# Design review of a nanobody against a DUF1292 domain-containing protein

The surface that the nanobody covered on its target, a DUF1292 domain-containing protein, was a group of strands with mixed hydrophobic and polar side chains, bordered by loops carrying acidic and aromatic residues.

Target sequence: MQITTASLIVNPCDDEYDDMALLCCHSEDGELFSLTRFPDENEVEITIRDDKTHTVSSLKVTFSAERLLVEIDPADGNELDGHKVFEIHHSTSADELRDVEETLQIILENVGTYVSEIA

Starting nanobody: QVQLQESGGGLVQAGGSLRLSCAASGNTSGILFTGWYRQAPGKEREFVASIFGQGSTSYADSVKGRFTISRDNAKNTVYLQMNSLKPEDTAVYYCAVTELTGPRRPSFTKYWGQGTQVTVSS

Predicted starting complex, target first:
């Protein structure tokens, strides 16, 4: 699944929602992509197309200045329209990239693999 | 719990301009994305523009360069400036927000306004 967005939006700790960590964006088609993590759980919730939500217990996320790559187990892809790879092309401003990286590390703690391609 | 009120629609000749407004009331603190969508007769609703984050914007290809979305945070209002209007822009225009809602486990909820008619005559 390929997505283009102007910016990634993050919140590393939403105290209104049990300290949930959030990454989300709006595609150029006006659809949602999100990753959410509750710190007391050992899974990440993925939402696509505003309403298709599935939790995964393993994923790999690669993040660069222009790309976010999310890879899940093929079996989990059945609940996400058969997609096992989500490639998000983003134009997040340089001064926000550190906040995105820090939030991804929180989202993936003990659940996934984080690969940084930020220089 | 967010309520949206669109205004600014009407009849305009091709080449003309209109400015749509979407005023949000209620608890607006959870709003992540605000956008405009449109639906022409016999067609599915389609994305027009959105504004989010620190003022990042997205536009459908059919409106790029002609439409501008903007936000006035003091008034909780989002605007769509539509220039160089064409007959194919004729539709009901809907404001929508995407927000986190729920008392315990949040979900992403999309709230829609009532719509405002835009008619572009040739």
């Amino acid at each position: 699944m390929q997505i283009t967005t102007a910016s990634l939006i993050v919140n590393p700790c939403d105290d209104e929602y049990d300290d949930m960590a959030l990454l989300c964006c709006h595609s150029e088609d006006g659809e949602l992509f999100s990753l959410t993590r509750f710190p007391d759980e050992n899974e990440v919730e993925i939402t696509i197309r505003d309403d298709k939500t599935h939790t995964v217990s393993s994923l790999k996320v690669t993040f660069s200045a222009e790309r976010l790559l999310v890879e899940i187990d093929p079996a989990d892809g059945n609940e996400l329209d058969g997609h096992k790879v989500f490639e998000i092309h983003h134009s997040t401003s340089a001064d926000e990239l550190r906040d995105v990286e820090e939030t991804l590390q929180i989202i993936l703690e003990n659940v996934g693999t984080y690969v940084s391609e930020i220089a | 719990q967010v309520q949206l009120q669109e205004s600014g629609g009407g009849l305009v000749q091709a080449g003309g301009s209109l400015r749509l407004s979407c005023a949000a009331s209620g608890n607006t603190s959870g709003i992540l994305f605000t956008g405009w969508y449109r639906q022409a007769p016999g067609k599915e609703r389609e994305f027009v523009a959105s504004i989010f984050g620190q003022g990042s914007t997205s536009y459908a290809d059919s409106v790029k360069g002609r439409f501008t979305i903007s936000r006035d945070n003091a008034k909780n209002t989002v605007y769509l400036q539509m220039n160089s209007l064409k007959p194919e822009d004729t539709a009901v225009y809907y404001c929508a927000v995407t927000e986190l809602t729920g008392p315990r486990r949040p979900s992403f909820t999309k709230y829609w306004g009532q719509g405002t008619q835009v008619t572009v005559s040739s």

All structures and outcomes here came from computation, and none was measured. Residues are numbered sequentially along each chain, without an antibody numbering scheme.

At the start, binder Phe33 in CDR1 and Ser50 and Phe52 in CDR2 gathered around target His26. The binder's framework residues Tyr37 and Phe47 met the target between Glu28 and Gly30, while CDR3 reached target residues including Tyr17, Leu32, Phe38 and Asp50.

1. Changing serine 58 to asparagine in CDR2 improved predicted affinity over the starting design. The serine had only grazed target Ala6, whereas the asparagine hydrogen-bonded to the target backbone at Ala6, His26 and Ser27 and lay against Glu28. Its longer amide side chain probably reached groups that a short hydroxyl could not. This candidate became the incumbent, the design on which further changes were made.

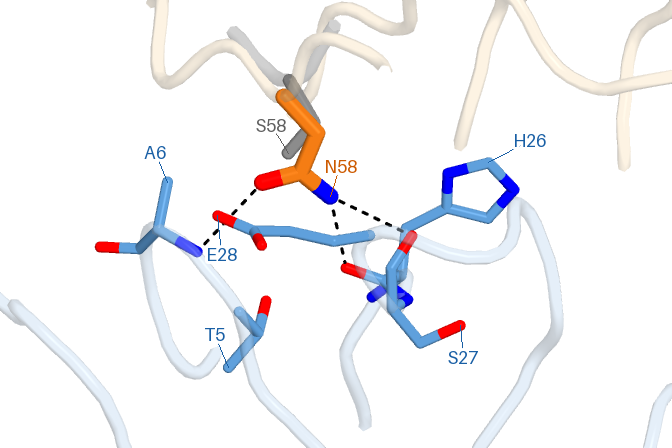
Serine 58 (gray) to asparagine (orange), with target Ala6, His26, Ser27 and Glu28 in blue. The close-ups each come from a single predicted structure, whose polar contacts are dashed; the text follows the consensus of the predictions, so the two can differ.

2. Serine 50 to alanine, in CDR2, was a strongly affinity-reducing change in the modelled complex. Removing the hydroxyl ended a hydrogen bond to target His26 and left little contact with that residue. The binder shifted, and its Phe33 came away from target Cys24 and Cys25, suggesting that this one bond helped align the surrounding interface. Serine was retained.

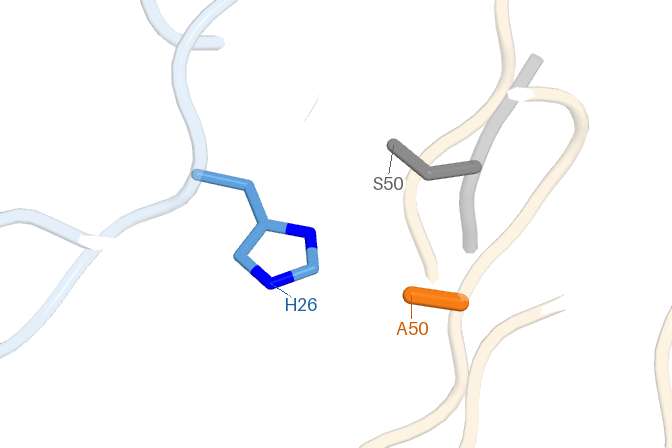
Serine 50 to alanine, beside target His26.

3. With lysine 110 changed to glutamate in CDR3, the target was predicted to find the binder a looser partner. The lysine had formed a salt bridge with target Asp50 and a hydrogen bond to the backbone of target Gly30. Glutamate made no lasting contact, plausibly because it could not donate that bond and was repelled by the aspartate. The incumbent stood.

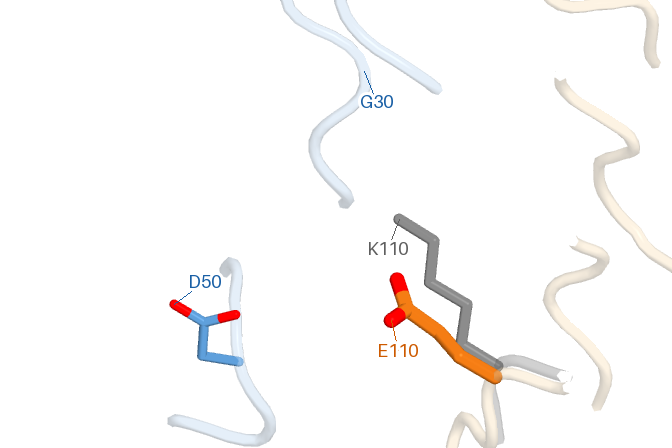
Lysine 110 to glutamate, with target Gly30 and Asp50.

4. Changing serine 107 to arginine in CDR3 left computed affinity on par with the incumbent. Neither side chain engaged the target consistently. Even against such an acidic protein, extra positive charge seemed to offer little without a partner to pair with. The change was not carried forward.

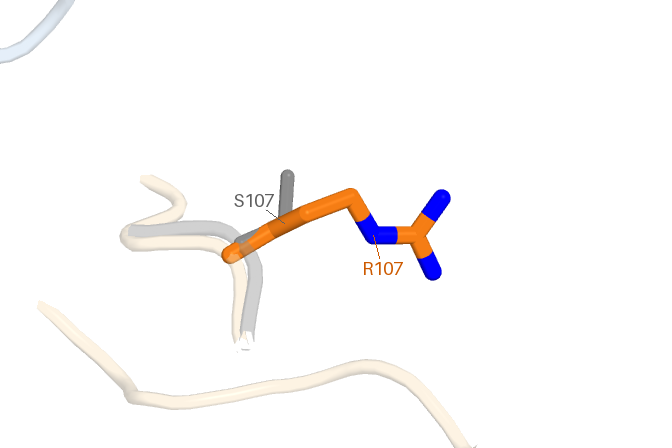
Serine 107 to arginine, with no target residue near enough to draw.

5. In the modelled complex, phenylalanine 33 to lysine in CDR1 reduced affinity sharply. The ring had rested on target Cys24, Cys25, His26 and Leu32. Lysine instead bonded to the target's Gly30 backbone and paired with its Asp50, while the binder moved and its Tyr37 lost hydrogen bonds to His26 and Gly30. A new salt bridge apparently could not repay the lost packing, and the candidate was dropped.

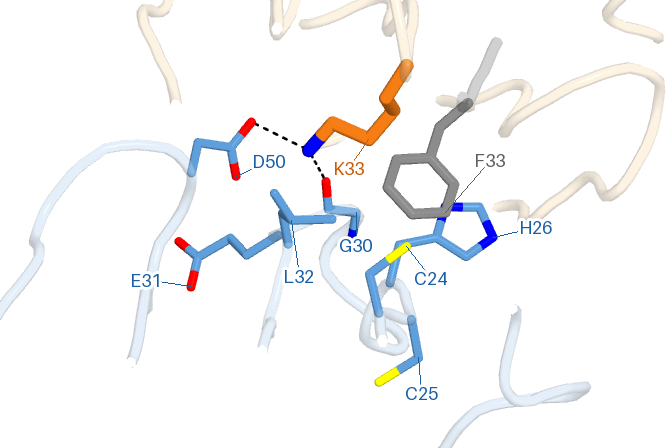
Phenylalanine 33 to lysine, with target Cys24, Cys25, His26, Gly30, Leu32 and Asp50.

6. Glycine 102 to phenylalanine, in CDR3, was predicted to give the target a looser partner. Glycine had just brushed target Tyr17, and the new ring settled against target Asp18, Met20 and Phe38. Elsewhere, however, binder Phe52 lost its packing with target Ser7 and His26, and binder Tyr37 its bond to His26. Accommodating the ring may have cost more than it gained, and glycine stayed.

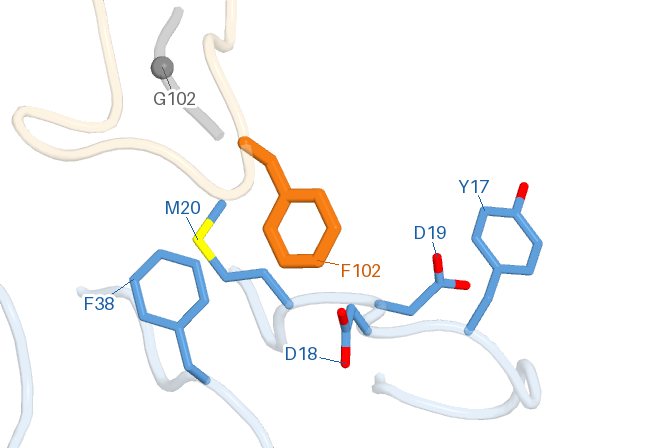
Glycine 102 to phenylalanine, with the old binder laid onto the new pose near target Tyr17, Asp18, Met20 and Phe38.

7. After serine 29 was changed to threonine in CDR1, computed affinity was about level with the incumbent's. Neither residue held a stable contact with the target, so the added methyl group presumably had nothing to act on. The incumbent was kept.

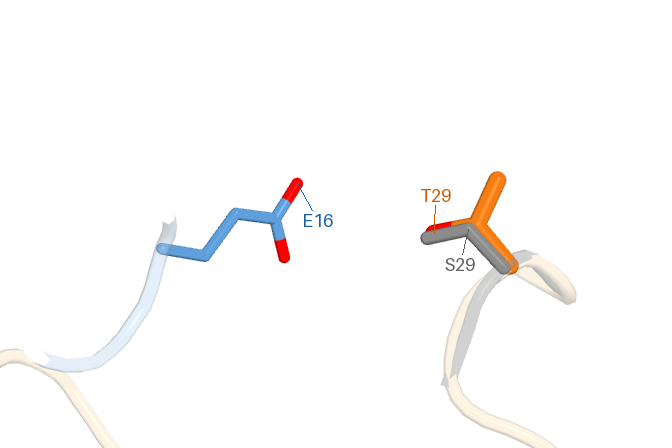
Serine 29 to threonine, with target Glu16.

8. Asparagine 58 to threonine was predicted to be an affinity-reducing change. Threonine still lay against target Glu28 but made none of the backbone hydrogen bonds to Ala6, His26 and Ser27. Like the original serine, it was probably too short to reach them, so being polar was not enough. Asparagine remained.

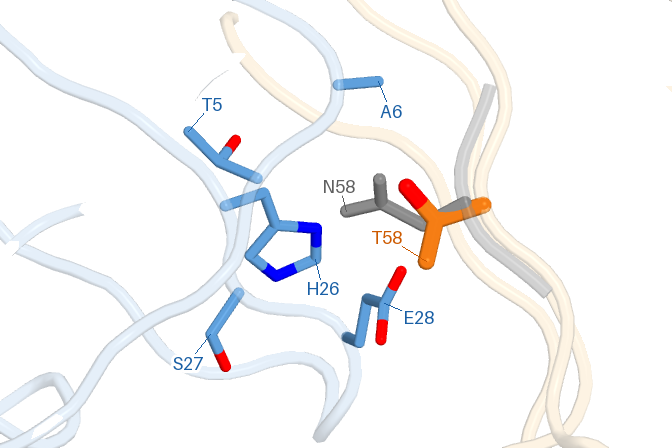
Asparagine 58 to threonine, with target Ala6, His26, Ser27 and Glu28.

9. With phenylalanine 33 changed to leucine, the binder was expected to be a far looser partner. The ring had covered target Cys24, Cys25, His26 and Leu32, but the leucine candidate could not be placed reliably on the target, leaving no new contacts to interpret. The result suggested that hydrophobicity alone was insufficient here, and the change was rejected.

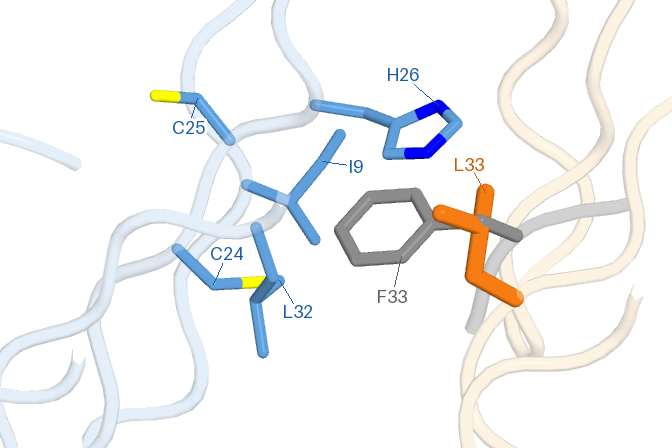
Phenylalanine 33 to leucine, with target Ile9, Cys24, Cys25, His26 and Leu32.

10. Changing glycine 53 to methionine in CDR2 lowered computed affinity relative to the incumbent. Glycine had made marginal contact with target Ile9, and methionine found no steady partner. Binder Phe52 took over target Cys24 and Cys25 from binder Phe33 and left target Ser7. The added bulk may have disturbed the neighbouring rings while contributing nothing itself. Glycine was kept.

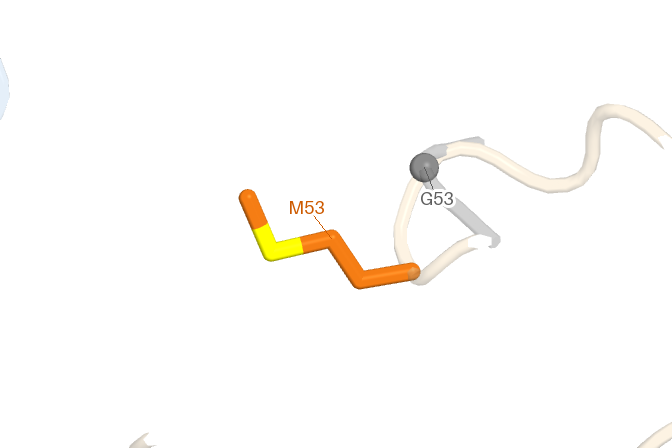
Glycine 53 to methionine, with the old binder laid onto the new pose and no target residue near enough to draw.

11. Phenylalanine 108 to lysine, in CDR3, was an affinity-enhancing change in the modelled complex. The ring had lain across target Leu22, Leu32, Ser34, Thr36 and Thr47. Lysine kept the Leu32 contact, hydrogen-bonded to Thr36 and formed a salt bridge with target Glu45, while binder Arg104 paired with target Asp18. This partly polar patch seemed to suit a hydrocarbon stem with a charged tip. The candidate became the incumbent.

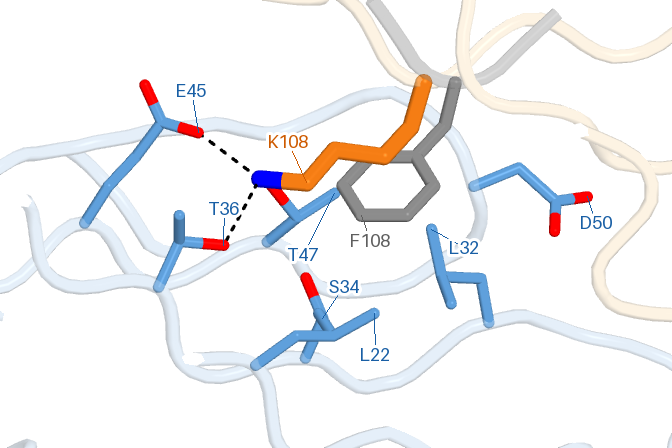
Phenylalanine 108 to lysine, with target Leu22, Leu32, Ser34, Thr36, Glu45 and Thr47.

12. With lysine 108 changed to tyrosine, the target was predicted to hold the binder more loosely. Tyrosine contacted target Leu32 and Thr47 and hydrogen-bonded to Ser34, but gave up the lysine's links to Thr36 and Glu45. With both aromatic residues trailing lysine, the positive charge looked more useful here than a ring, even one bearing a hydroxyl. Lysine stayed.

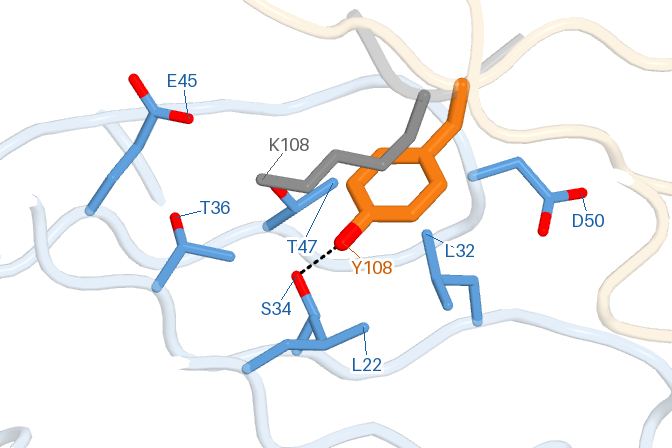
Lysine 108 to tyrosine, with target Leu32, Ser34, Thr36, Glu45 and Thr47.

13. Phenylalanine 33 to leucine, now made alongside binder Lys108, put computed affinity far below the incumbent's. Leucine reached target His26 and Leu32 but not Cys24 or Cys25, and binder Asn58 lost its bond to target Ala6. The broad, flat ring appeared necessary to span the whole patch, and it was retained.

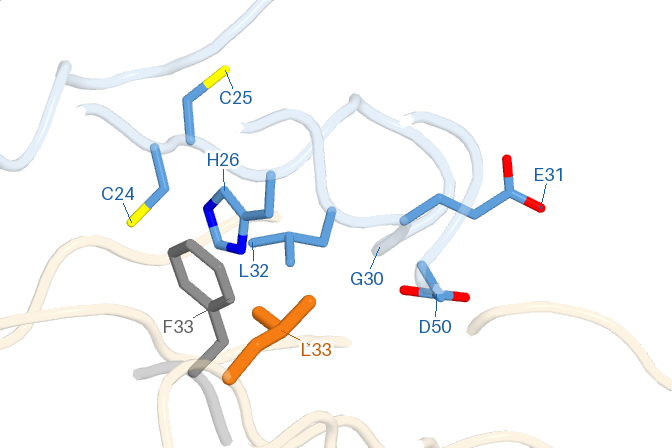
Phenylalanine 33 to leucine, with target Cys24, Cys25, His26 and Leu32.

14. In the modelled complex, glutamine 54 to asparagine in CDR2 enhanced affinity. Glutamine had scarcely met Glu96, on a target helix, whereas asparagine hydrogen-bonded to target Ser7 and Glu96 and rested against Ile9. Shortening the side chain by one carbon probably positioned the same amide better. Although binder Tyr37 lost its bond to target His26, this candidate became the incumbent.

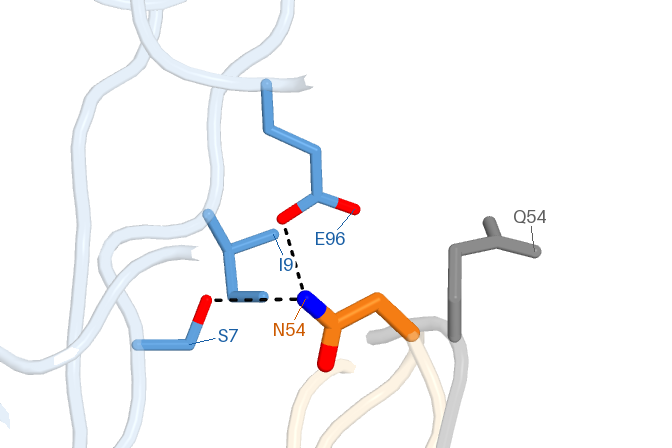
Glutamine 54 to asparagine, with target Ser7, Ile9 and Glu96.

15. Proline 106 to phenylalanine, in CDR3, was expected to make the binder a much looser partner. Proline had nestled among target Tyr17, Met20 and Phe38, but phenylalanine lay against target Thr53 instead. Neighbouring binder Arg105 also lost target Asp18 and Phe38. The compact, rigid proline likely both fitted this site and shaped the loop. The change was discarded.

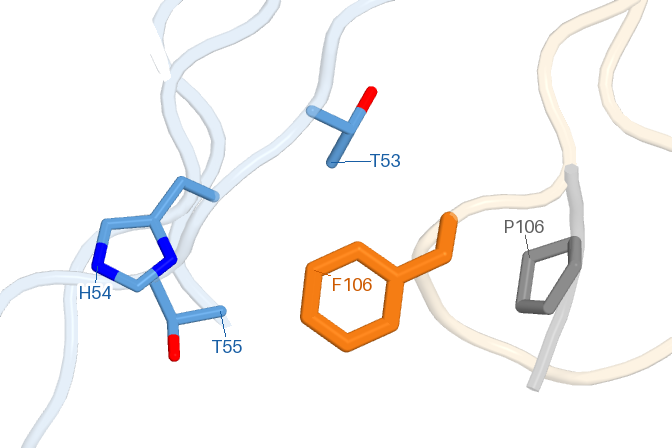
Proline 106 to phenylalanine, with the old binder laid onto the new pose near target Thr53, His54 and Thr55.

16. Asparagine 58 to threonine, this time in a binder carrying Lys108 and Asn54, brought a large decline in predicted affinity. The backbone bonds to target Ala6, His26 and Ser27 gave way to a faint contact with Ala6. The binder shifted, and its Phe47 left target Glu28, supporting the idea that the asparagine served as an anchor. The incumbent stood.

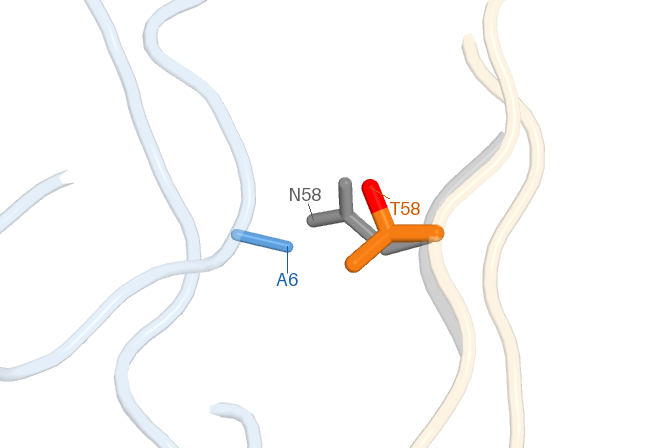
Asparagine 58 to threonine, with the old binder laid onto the new pose near target Ala6.

17. Lysine 110 to histidine was computed to be a strongly affinity-reducing change. No dependable arrangement of the complex emerged, so the new contacts were unknown. Histidine, shorter and mostly uncharged, would probably struggle to replace the lysine's salt bridge with target Asp50 and its bond to the Gly30 backbone. Lysine was retained.

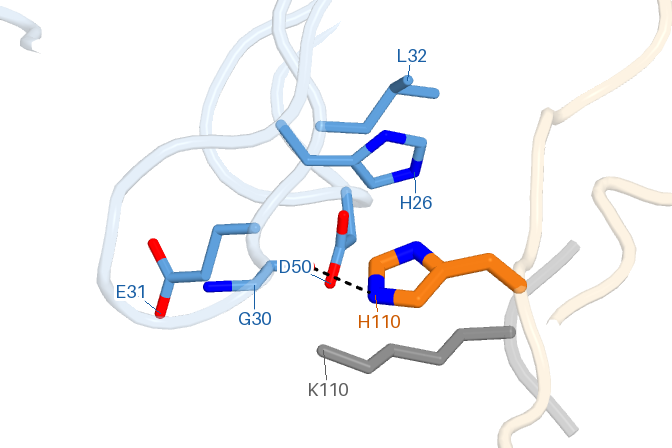
Lysine 110 to histidine, with target His26, Gly30, Leu32 and Asp50.

18. With proline 106 changed to arginine, the target was predicted to find the binder a far looser partner. Arginine kept contact with target Phe38 and formed salt bridges with Glu41 and Glu45, but left Tyr17 and Met20. As with phenylalanine at this position, binder Arg105 lost target Asp18 and Phe38. Charge pairing apparently could not substitute for the proline's fit, and the incumbent remained.

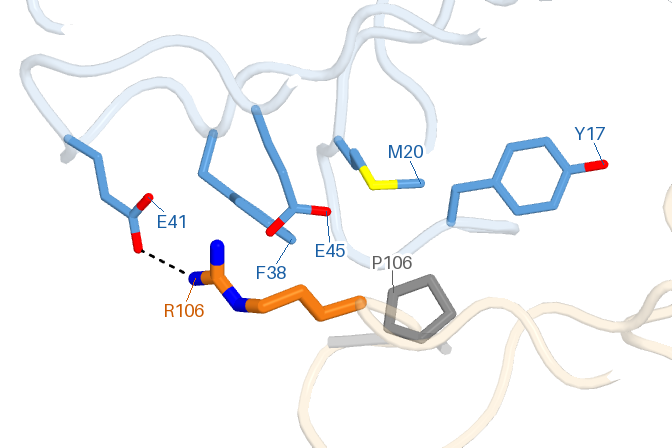
Proline 106 to arginine, with target Tyr17, Met20, Phe38, Glu41 and Glu45.

The best design overall was candidate 14, which combined serine 58 to asparagine, phenylalanine 108 to lysine and glutamine 54 to asparagine. Its predicted binding was far better than that of the starting design, and its interface was modelled with confidence.

Final sequence: QVQLQESGGGLVQAGGSLRLSCAASGNTSGILFTGWYRQAPGKEREFVASIFGNGSTNYADSVKGRFTISRDNAKNTVYLQMNSLKPEDTAVYYCAVTELTGPRRPSKTKYWGQGTQVTVSS

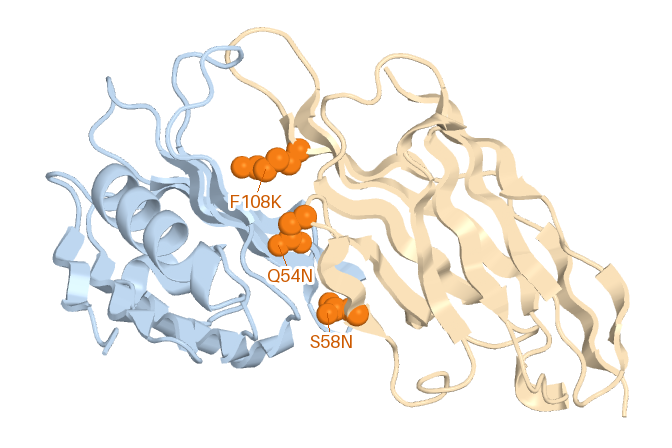
The whole final complex, with the target in pale blue, the binder in pale orange and the side chains that differ from the start as orange spheres.

Against this target, the predictions favored a binder with phenylalanine at 33, spread over target Cys24, Cys25, His26 and Leu32, and serine at 50, bonded to His26. Nearby they favored well-placed amides: asparagine at 58 for the target's exposed backbone, and asparagine at 54 for its Ser7 and Glu96. In CDR3 they favored proline at 106 against target Tyr17, Met20 and Phe38, and lysines at 108 and 110 opposite target Glu45 and Asp50, respectively. Binder Tyr37, Phe47, Phe52, Leu100, Arg104 and Arg105 also formed part of the final interface, but alternatives to them went untested.

The predictions disfavored replacing the ring at binder position 33 or the proline at 106, even in exchange for new salt bridges. They also disfavored losing the hydroxyl at 50, the amide at 58 or the positive charge at 108 or 110, and putting bulky residues in place of the glycines at 53 and 102. The changes at 29 and 107, where the side chains did not engage the target, made no appreciable difference.